The target is a putative bacterial nuclease with a PIN domain, a potential toxin-antitoxin system component.

Target sequence: MKLLLDQNLSRRLLPVLEEAFPGSRHVVQLGMEQASDIAIWEYAAANDFVIATRDRDFLERSVLLGHPPKILQIRLGNCGVQAVADLLLRHRVVLGEFGVDPDKAYLLLP

Starting nanobody, numbered sequentially along the chain: QVQLVESGGGLVQAGGSLRLSCAASGRTFSINTMGWFRQAPGKERESVAAISRDGDPLHYADSVKGRFTISRDNSKNTVYLQMNSLKPEDTAVYYCAAAALIDLLYDEYEVYWGQGTQVTVSS

Predicted structure:
Amino acid sequence: MKLLLDQNLSRRLLPVLEEAFPGSRHVVQLGMEQASDIAIWEYAAANDFVIATRDRDFLERSVLLGHPPKILQIRLGNCGVQAVADLLLRHRVVLGEFGVDPDKAYLLLP
Amino acid sequence: QVQLVESGGGLVQAGGSLRLSCAASGRTFSINTMGWFRQAPGKERESVAAISRDGDPLHYADSVKGRFTISRDNSKNTVYLQMNSLKPEDTAVYYCAAAALIDLLYDEYEVYWGQGTQVTVSS
Repeated sequence: MKLLLDQNLSRRLLPVLEEAFPGSRHVVQLGMEQASDIAIWEYAAANDFVIATRDRDFLERSVLLGHPPKILQIRLGNCGVQAVADLLLRHRVVLGEFGVDPDKAYLLLP
Repeated sequence: QVQLVESGGGLVQAGGSLRLSCAASGRTFSINTMGWFRQAPGKERESVAAISRDGDPLHYADSVKGRFTISRDNSKNTVYLQMNSLKPEDTAVYYCAAAALIDLLYDEYEVYWGQGTQVTVSS
């Protein structure tokens, strides 16, 4: 399972996530830091990314439109990079199952 | 709860136009994303168009881009689908759908569906 981190998550997560989520990227690495949500959505669907984000915008699309792409909604308040990394690593088995489950379009964490 | 009622379907010749309407009632303040779906006989239901709460189009199926326009009027709790340059391939039952936020603390949504309205495009 590979994540596409939205602008509202730090690219500093990528080194910490490299082993558990190989192939994960941040929108800045793709030159998409100012891309529309539609463009990010379509890119993620075409390239088998799960979108990881703090905003509800992708979740709200997913509720109506389904997957692909799958959406990982991060529901942590004001917190640093390590708290998000710990959350993702703590749930990596659940996230692995989510990534291959054809009946689940989105997942909320924690 | 939320109820959705479609109208505006019918029979039209190829190249013609129709405007579908979907009026929402009930707990309409909870409605967020709305959209149009369609199902032709023997086929799976497919998304046609979707629109945000703020009236920004979110999605058009490739087969309808440039011909169909989704819009909404939140003062009337109504979403519209303007269908121009209709083709026989657009023949289907068209369904309105709405995603409503039912629990803000847990980000729980429920999808409501209309009854459908038949659109038939003859050649």

All structures and binding outcomes here are computer predictions, not measurements.

Problem: The binder's Asn32 in CDR1 hydrogen-bonds to and rests against target Glu60, while Leu104 in CDR3 makes a backbone hydrogen bond to target Arg56. Is it correct that the N32F, L104M variant is predicted to outperform the starting sequence?

Solution: No, predicted binding is on par, and neither change is kept. Phe32 lies against Glu60 and target Val63, but Met104 finds no steady partner, and the binder's Tyr109 loses Glu60. New nonpolar contact may just offset lost hydrogen bonds.

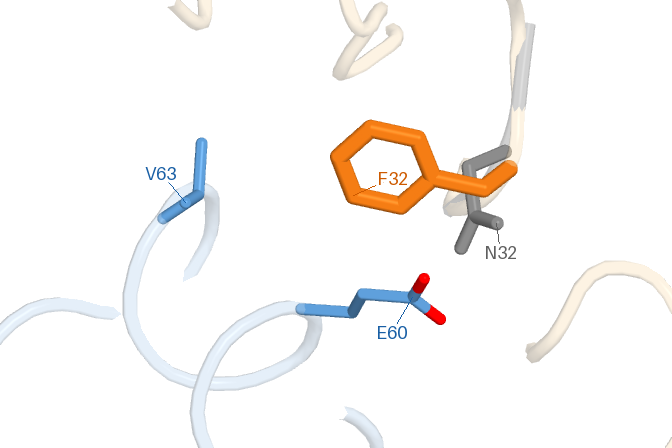
N32F beside target Glu60 and Val63, with the old side chain gray, the new one orange and target residues blue. In every panel, a dashed line is a polar contact in that particular model; the description keeps to bonds found in a majority of the models.

Problem: The binder's Pro57 in CDR2 grazes target Ile38, and Asp107 in CDR3 forms salt bridges with target Arg56 and Arg75. Is P57I with D107L worth synthesizing for tighter predicted binding?

Solution: Yes, binding is predicted to improve, and this becomes the parent sequence. Ile57 only brushes target Ile38 and Arg61, while Leu107 settles against target Arg56, Leu59, Arg75 and Leu108. Arginines have long nonpolar stems, so this patch may reward burial more than charge pairing, though the round does not separate the two changes.

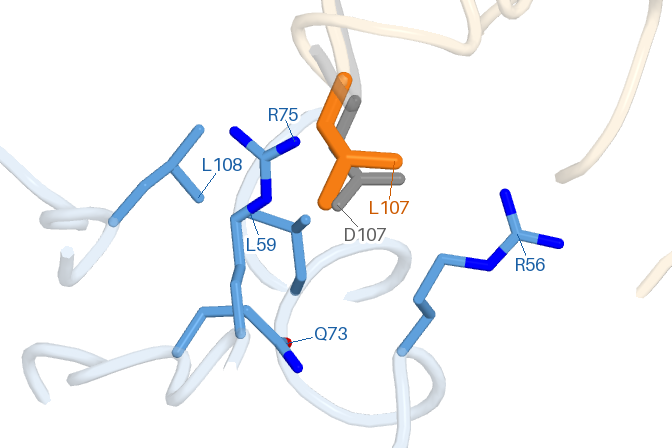
D107L among target Arg56, Leu59, Gln73, Arg75 and Leu108.

Problem: The binder's Leu58 in CDR2 leans on target Arg61 and bonds to it through the backbone. Tyr109 in CDR3 covers target Leu59, Glu60 and Val63, hydrogen-bonding to Glu60. Would L58E with Y109Q be expected to raise or lower binding relative to the parent sequence?

Solution: Lower it sharply, most likely, so the parent sequence stays. The model cannot place this variant reliably, leaving no contacts to interpret. Losing the aromatic ring over the target helix is a plausible cause, but Glu58 may share the blame.

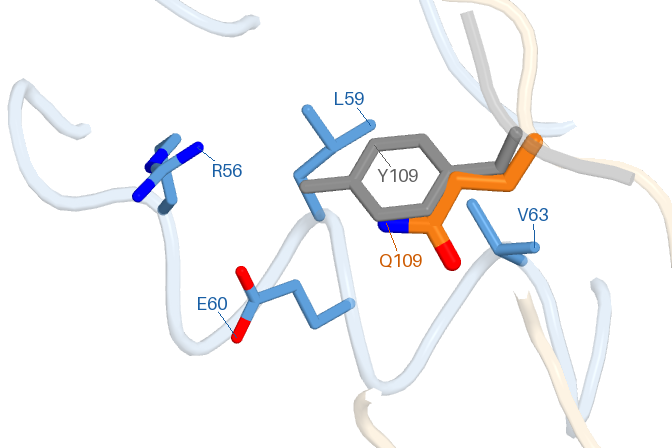
Y109Q laid onto the earlier design's pose, near target Arg56, Leu59, Glu60 and Val63.

Problem: In the binder's CDR3, Ala99 sits against target Val63, and the backbone of Leu105 hydrogen-bonds to target Arg75. Would A99L with L105F be predicted to bind any differently from the parent sequence?

Solution: Yes, more weakly in the model, and both are dropped. Leu99 reaches target Glu60 as well as Val63, but the binder's Val111 loses Val63, and Phe105 merely skims Arg75 without the hydrogen bond. The larger side chains may displace their neighbours.

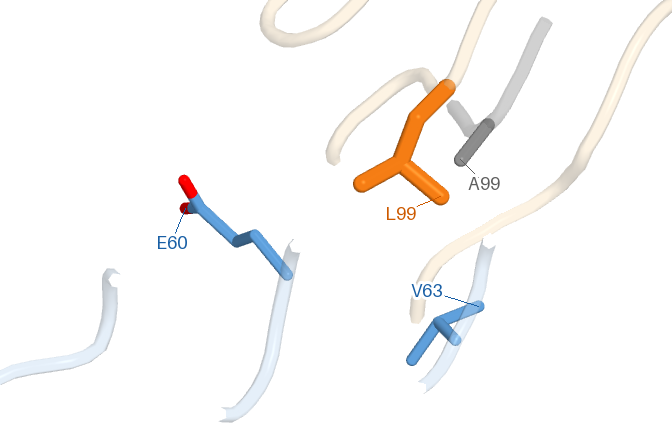
A99L next to target Glu60 and Val63.

Problem: The binder's Asn32 hydrogen-bonds to target Glu60, and Leu58 holds target Arg61 through both packing and a backbone bond. What is the expected binding outcome of N32R with L58G?

Solution: Likely improved, and both enter the parent sequence. Arg32 forms a salt bridge with Glu60, despite lying near the like-charged target Arg56. Gly58 keeps the backbone bond, and the binder's Ala50 now meets target Leu65. Charge pairing and a closer CDR2 approach could each contribute.

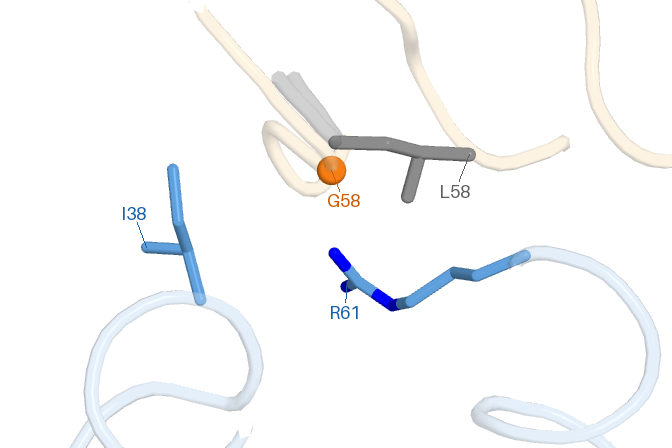
L58G beside target Ile38 and Arg61.

Problem: The binder's Asp56 in CDR2 lies near the like-charged target Asp37, and Leu107 rests on target Arg56, Leu59, Arg75 and Leu108. Going by the predictions, should D56E with L107G go into affinity maturation?

Solution: No, the pair seems to undermine binding in the model. Glu56 has no lasting contact, Gly107 hardly reaches the target, and the binder's Ile57 loses a backbone bond to target Arg61. Emptying the space that leucine filled is the likeliest cost.

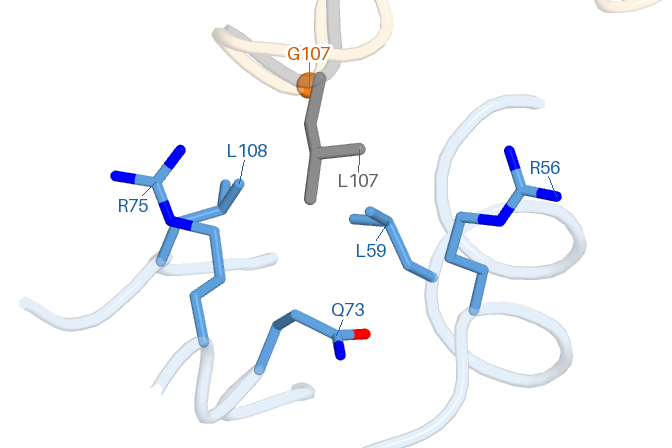
L107G amid target Arg56, Leu59, Arg75 and Leu108.

Problem: The binder's Ala100 in CDR3 has no steady target contact, whereas Leu107 fills the patch around target Leu59 and Leu108. Is it correct that A100E with L107G is predicted to outperform the parent sequence?

Solution: No, it is predicted to underperform badly. Glu100 gains no partner, and Gly107 trades all of leucine's packing for a backbone bond to target Tyr106. Two setbacks sharing L107G suggest that this side chain matters, although the contacts do not clearly explain why this one is larger.

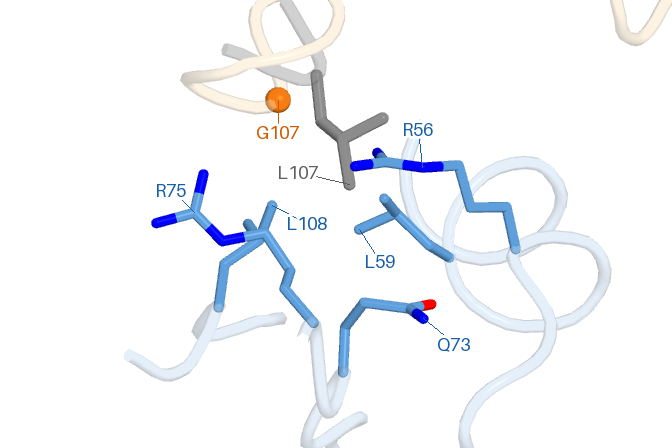
L107G with target Arg56, Leu59, Gln73, Arg75 and Leu108.

Problem: The binder's Ala99 touches target Val63, and Tyr109 spans target Leu59, Glu60 and Val63. Is A99T with Y109H worth synthesizing for tighter predicted binding?

Solution: No, it is expected to bind far worse. Thr99 adds contact with target Leu64, but the binder's Val111 loses Val63. His109 retains Leu59 and Val63 while letting go of Glu60, which suggests that a shorter aromatic side chain cannot match tyrosine's reach.

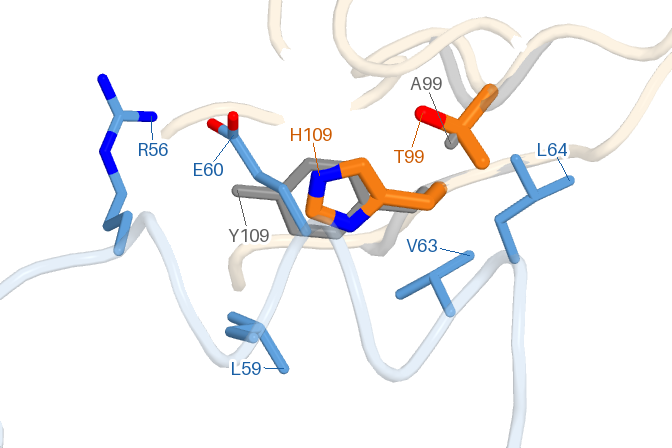
Y109H and A99T near target Leu59, Glu60, Val63 and Leu64.

Problem: The binder's Leu104 now only brushes target Arg56, while Tyr109 lies across target Leu59 and Val63 and bonds to Glu60. Would L104W with Y109D be expected to raise or lower binding?

Solution: Lower it greatly, according to the prediction. Trp104 spreads over target Arg56, Leu59, Gln73 and Arg75, but the binder's Leu107 loses both arginines. Asp109 keeps Val63 and bonds to target Tyr106, giving up Leu59 and Glu60. Tryptophan may compete with Leu107 for space, and aspartate probably suits neither a greasy surface nor an acidic neighbour.

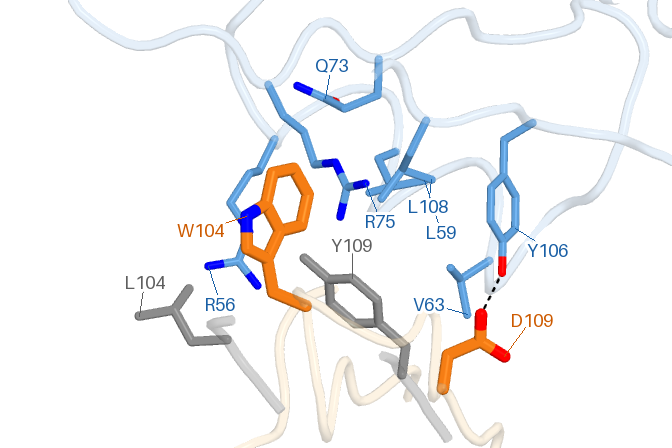
Y109D and L104W with target Arg56, Leu59, Val63, Gln73, Arg75 and Tyr106.

Problem: The binder's Thr33 in CDR1 hydrogen-bonds to the backbone of target Glu60 and touches target Leu64, and Leu104 grazes target Arg56. Would T33N with L104S be predicted to bind any differently from the parent sequence?

Solution: No, modelled binding is essentially unchanged, and the parent sequence stands. Asn33 preserves the hydrogen bond and rests on Glu60 instead of Leu64. Ser104 is as marginal as leucine was, so that side chain probably contributes little.

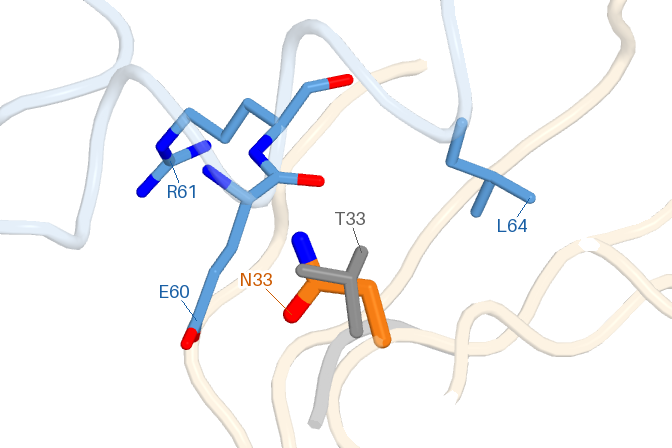
T33N beside target Glu60, Arg61 and Leu64.

Problem: The binder's Arg32 forms a salt bridge with target Glu60, and Tyr109 bonds to the same glutamate while covering target Leu59 and Val63. What is the expected binding outcome of R32F with Y109S?

Solution: Likely severely impaired, with no dependable binding pose. Both polar links to Glu60 are removed at once, along with tyrosine's ring. Phe32 was tolerated in the first round, which points toward Ser109, though the surrounding sequence has since changed.

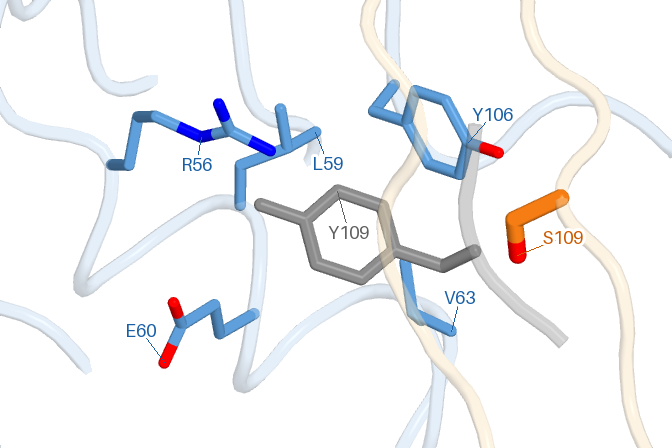
Y109S near target Arg56, Leu59, Glu60, Val63 and Tyr106.

Problem: The binder's Gly35 in CDR1 and Ala97 in CDR3 each make only glancing contact with target Leu64. Going by the predictions, should G35A with A97I go into affinity maturation?

Solution: No, predicted binding falls steeply, and the model settles on no trustworthy pose. These small residues may leave the room that Leu64 needs, or extra bulk may disturb the nanobody's own core. There are no contacts to decide between these ideas.

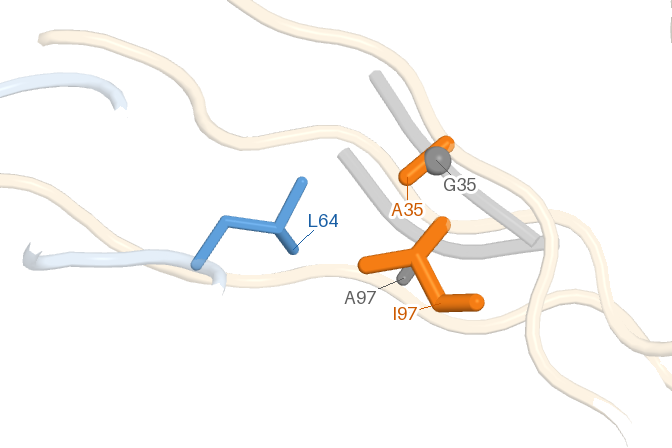
G35A and A97I beside target Leu64.

Problem: The binder's Thr33 bonds to the backbone of target Glu60 and touches target Leu64, while its Tyr106 in CDR3 skims target Arg75 and Leu108. Is it correct that T33I with Y106D is predicted to outperform the parent sequence?

Solution: Correct, it is predicted to bind better and becomes the parent sequence. Ile33 gives up the hydrogen bond but fits against target Glu60, Arg61 and Leu64. Asp106 stays peripheral. Broader nonpolar coverage of the helix is the more visible explanation, though an acid near Arg75 might also help.

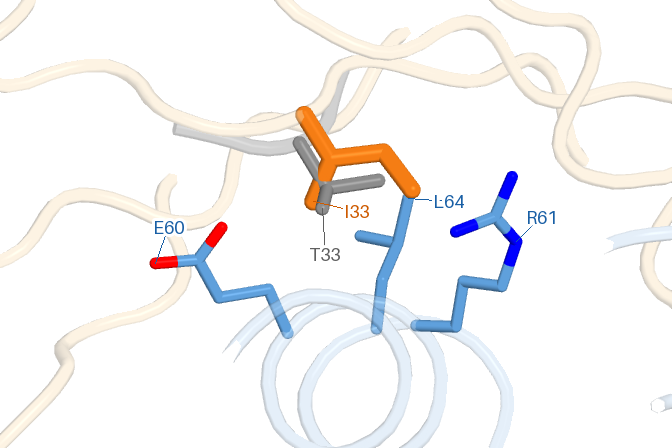
T33I against target Glu60, Arg61 and Leu64.

Problem: The binder's Gly35 lies just within reach of target Leu64, and Ile57 now rests on target Ile38, with a backbone bond to target Arg61. Is G35Y with I57Y worth synthesizing for tighter predicted binding?

Solution: No, it is expected to bind much worse. Tyr35 does meet Leu64, but the binder shifts position, Tyr57 has no steady contact, and Ile33 comes away from target Glu60 and Arg61. As in the G35A round, added bulk near Leu64 may be hard to accommodate.

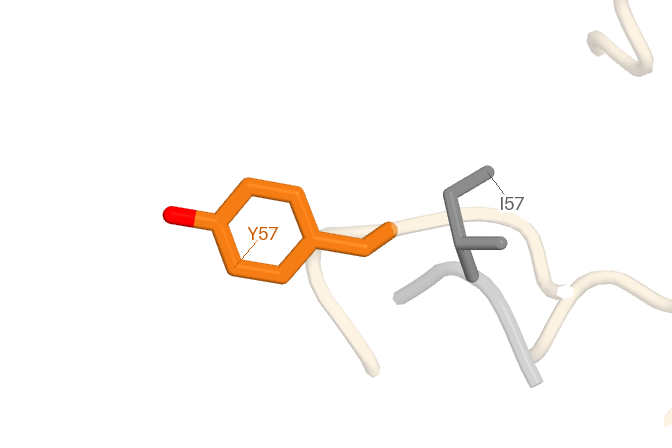
I57Y with the old binder laid onto the new pose, where no target residue is close enough to be drawn.

Problem: The binder's Gly58 lightly touches target Ile38, Arg61 and Leu65, and Leu107 nestles among target Arg56, Leu59, Arg75 and Leu108. Would G58Q with L107R be expected to raise or lower binding?

Solution: Lower it considerably, most likely. Gln58 hydrogen-bonds to Arg61, but the binder's Ile33 loses target Glu60 and Arg61, and Ala50 loses Leu65. Arg107 no longer meets Leu108 and brings positive charge close to Arg56. Repulsion and a displaced CDR2 could both be responsible.

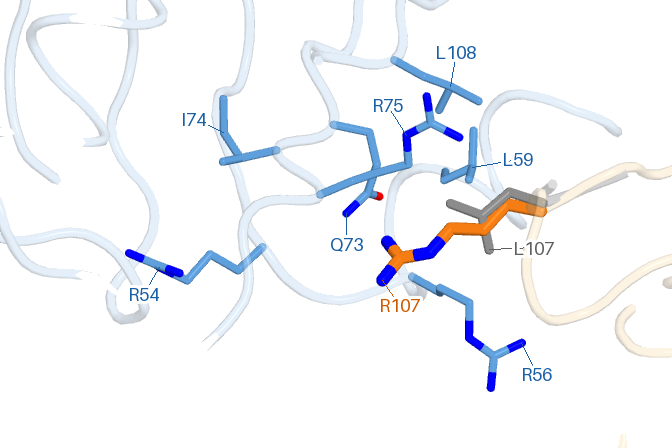
L107R among target Arg56, Leu59, Arg75 and Leu108.

Problem: The binder's Asp56 sits near the like-charged target Asp37, and Gly58 grazes target Ile38, Arg61 and Leu65. Would D56Y with G58S be predicted to bind any differently from the parent sequence?

Solution: Yes, more weakly in the model, so neither is kept. Tyr56 finds no stable partner. Ser58 touches Arg61 and bonds to it through the backbone, but the binder's Ile57 loses Ile38 and Arg61, and Ala50 loses Leu65. Even a small side chain at 58 may hold the loop away.

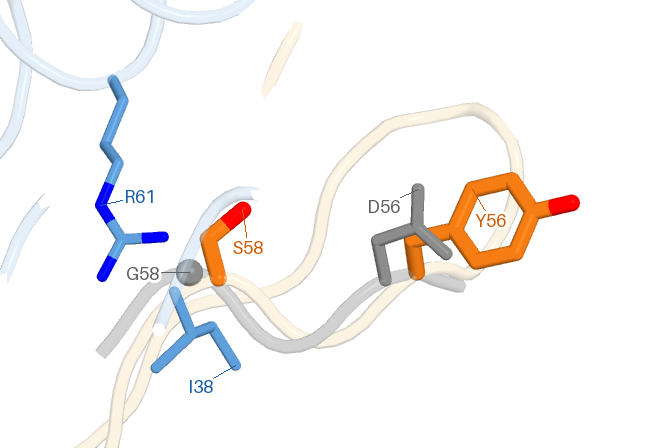
G58S and D56Y near target Ile38 and Arg61.

The best design carries N32R, T33I, P57I, L58G, Y106D and D107L. It has a confidently modelled interface and is predicted to bind far better than the start.

Final sequence: QVQLVESGGGLVQAGGSLRLSCAASGRTFSIRIMGWFRQAPGKERESVAAISRDGDIGHYADSVKGRFTISRDNSKNTVYLQMNSLKPEDTAVYYCAAAALIDLLDLEYEVYWGQGTQVTVSS

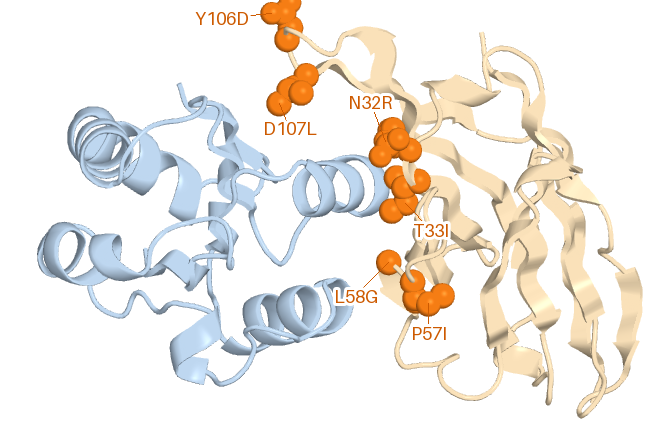
The whole final complex, with the target pale blue, the binder pale orange and side chains that differ from the start as orange spheres.

The predictions favor nonpolar coverage of the target helix from Arg56 to Leu65, with polar links to Glu60. On the binder, that means tyrosine at 109 across target Leu59, Glu60 and Val63, leucine at 107 between the target's Arg56, Arg75 and leucines, isoleucine at 33 against target Leu64, and arginine at 32 paired with Glu60. In CDR2, they favor isoleucine at 57 on target Ile38, with glycine beside it at 58. Binder positions 104 and 106 look more forgiving.

They disfavor replacing the binder's Tyr109, putting glycine or a positive charge at 107, and enlarging the small residues at 35, 58, 97 and 99. Because changes came in pairs, each single-position preference remains an inference.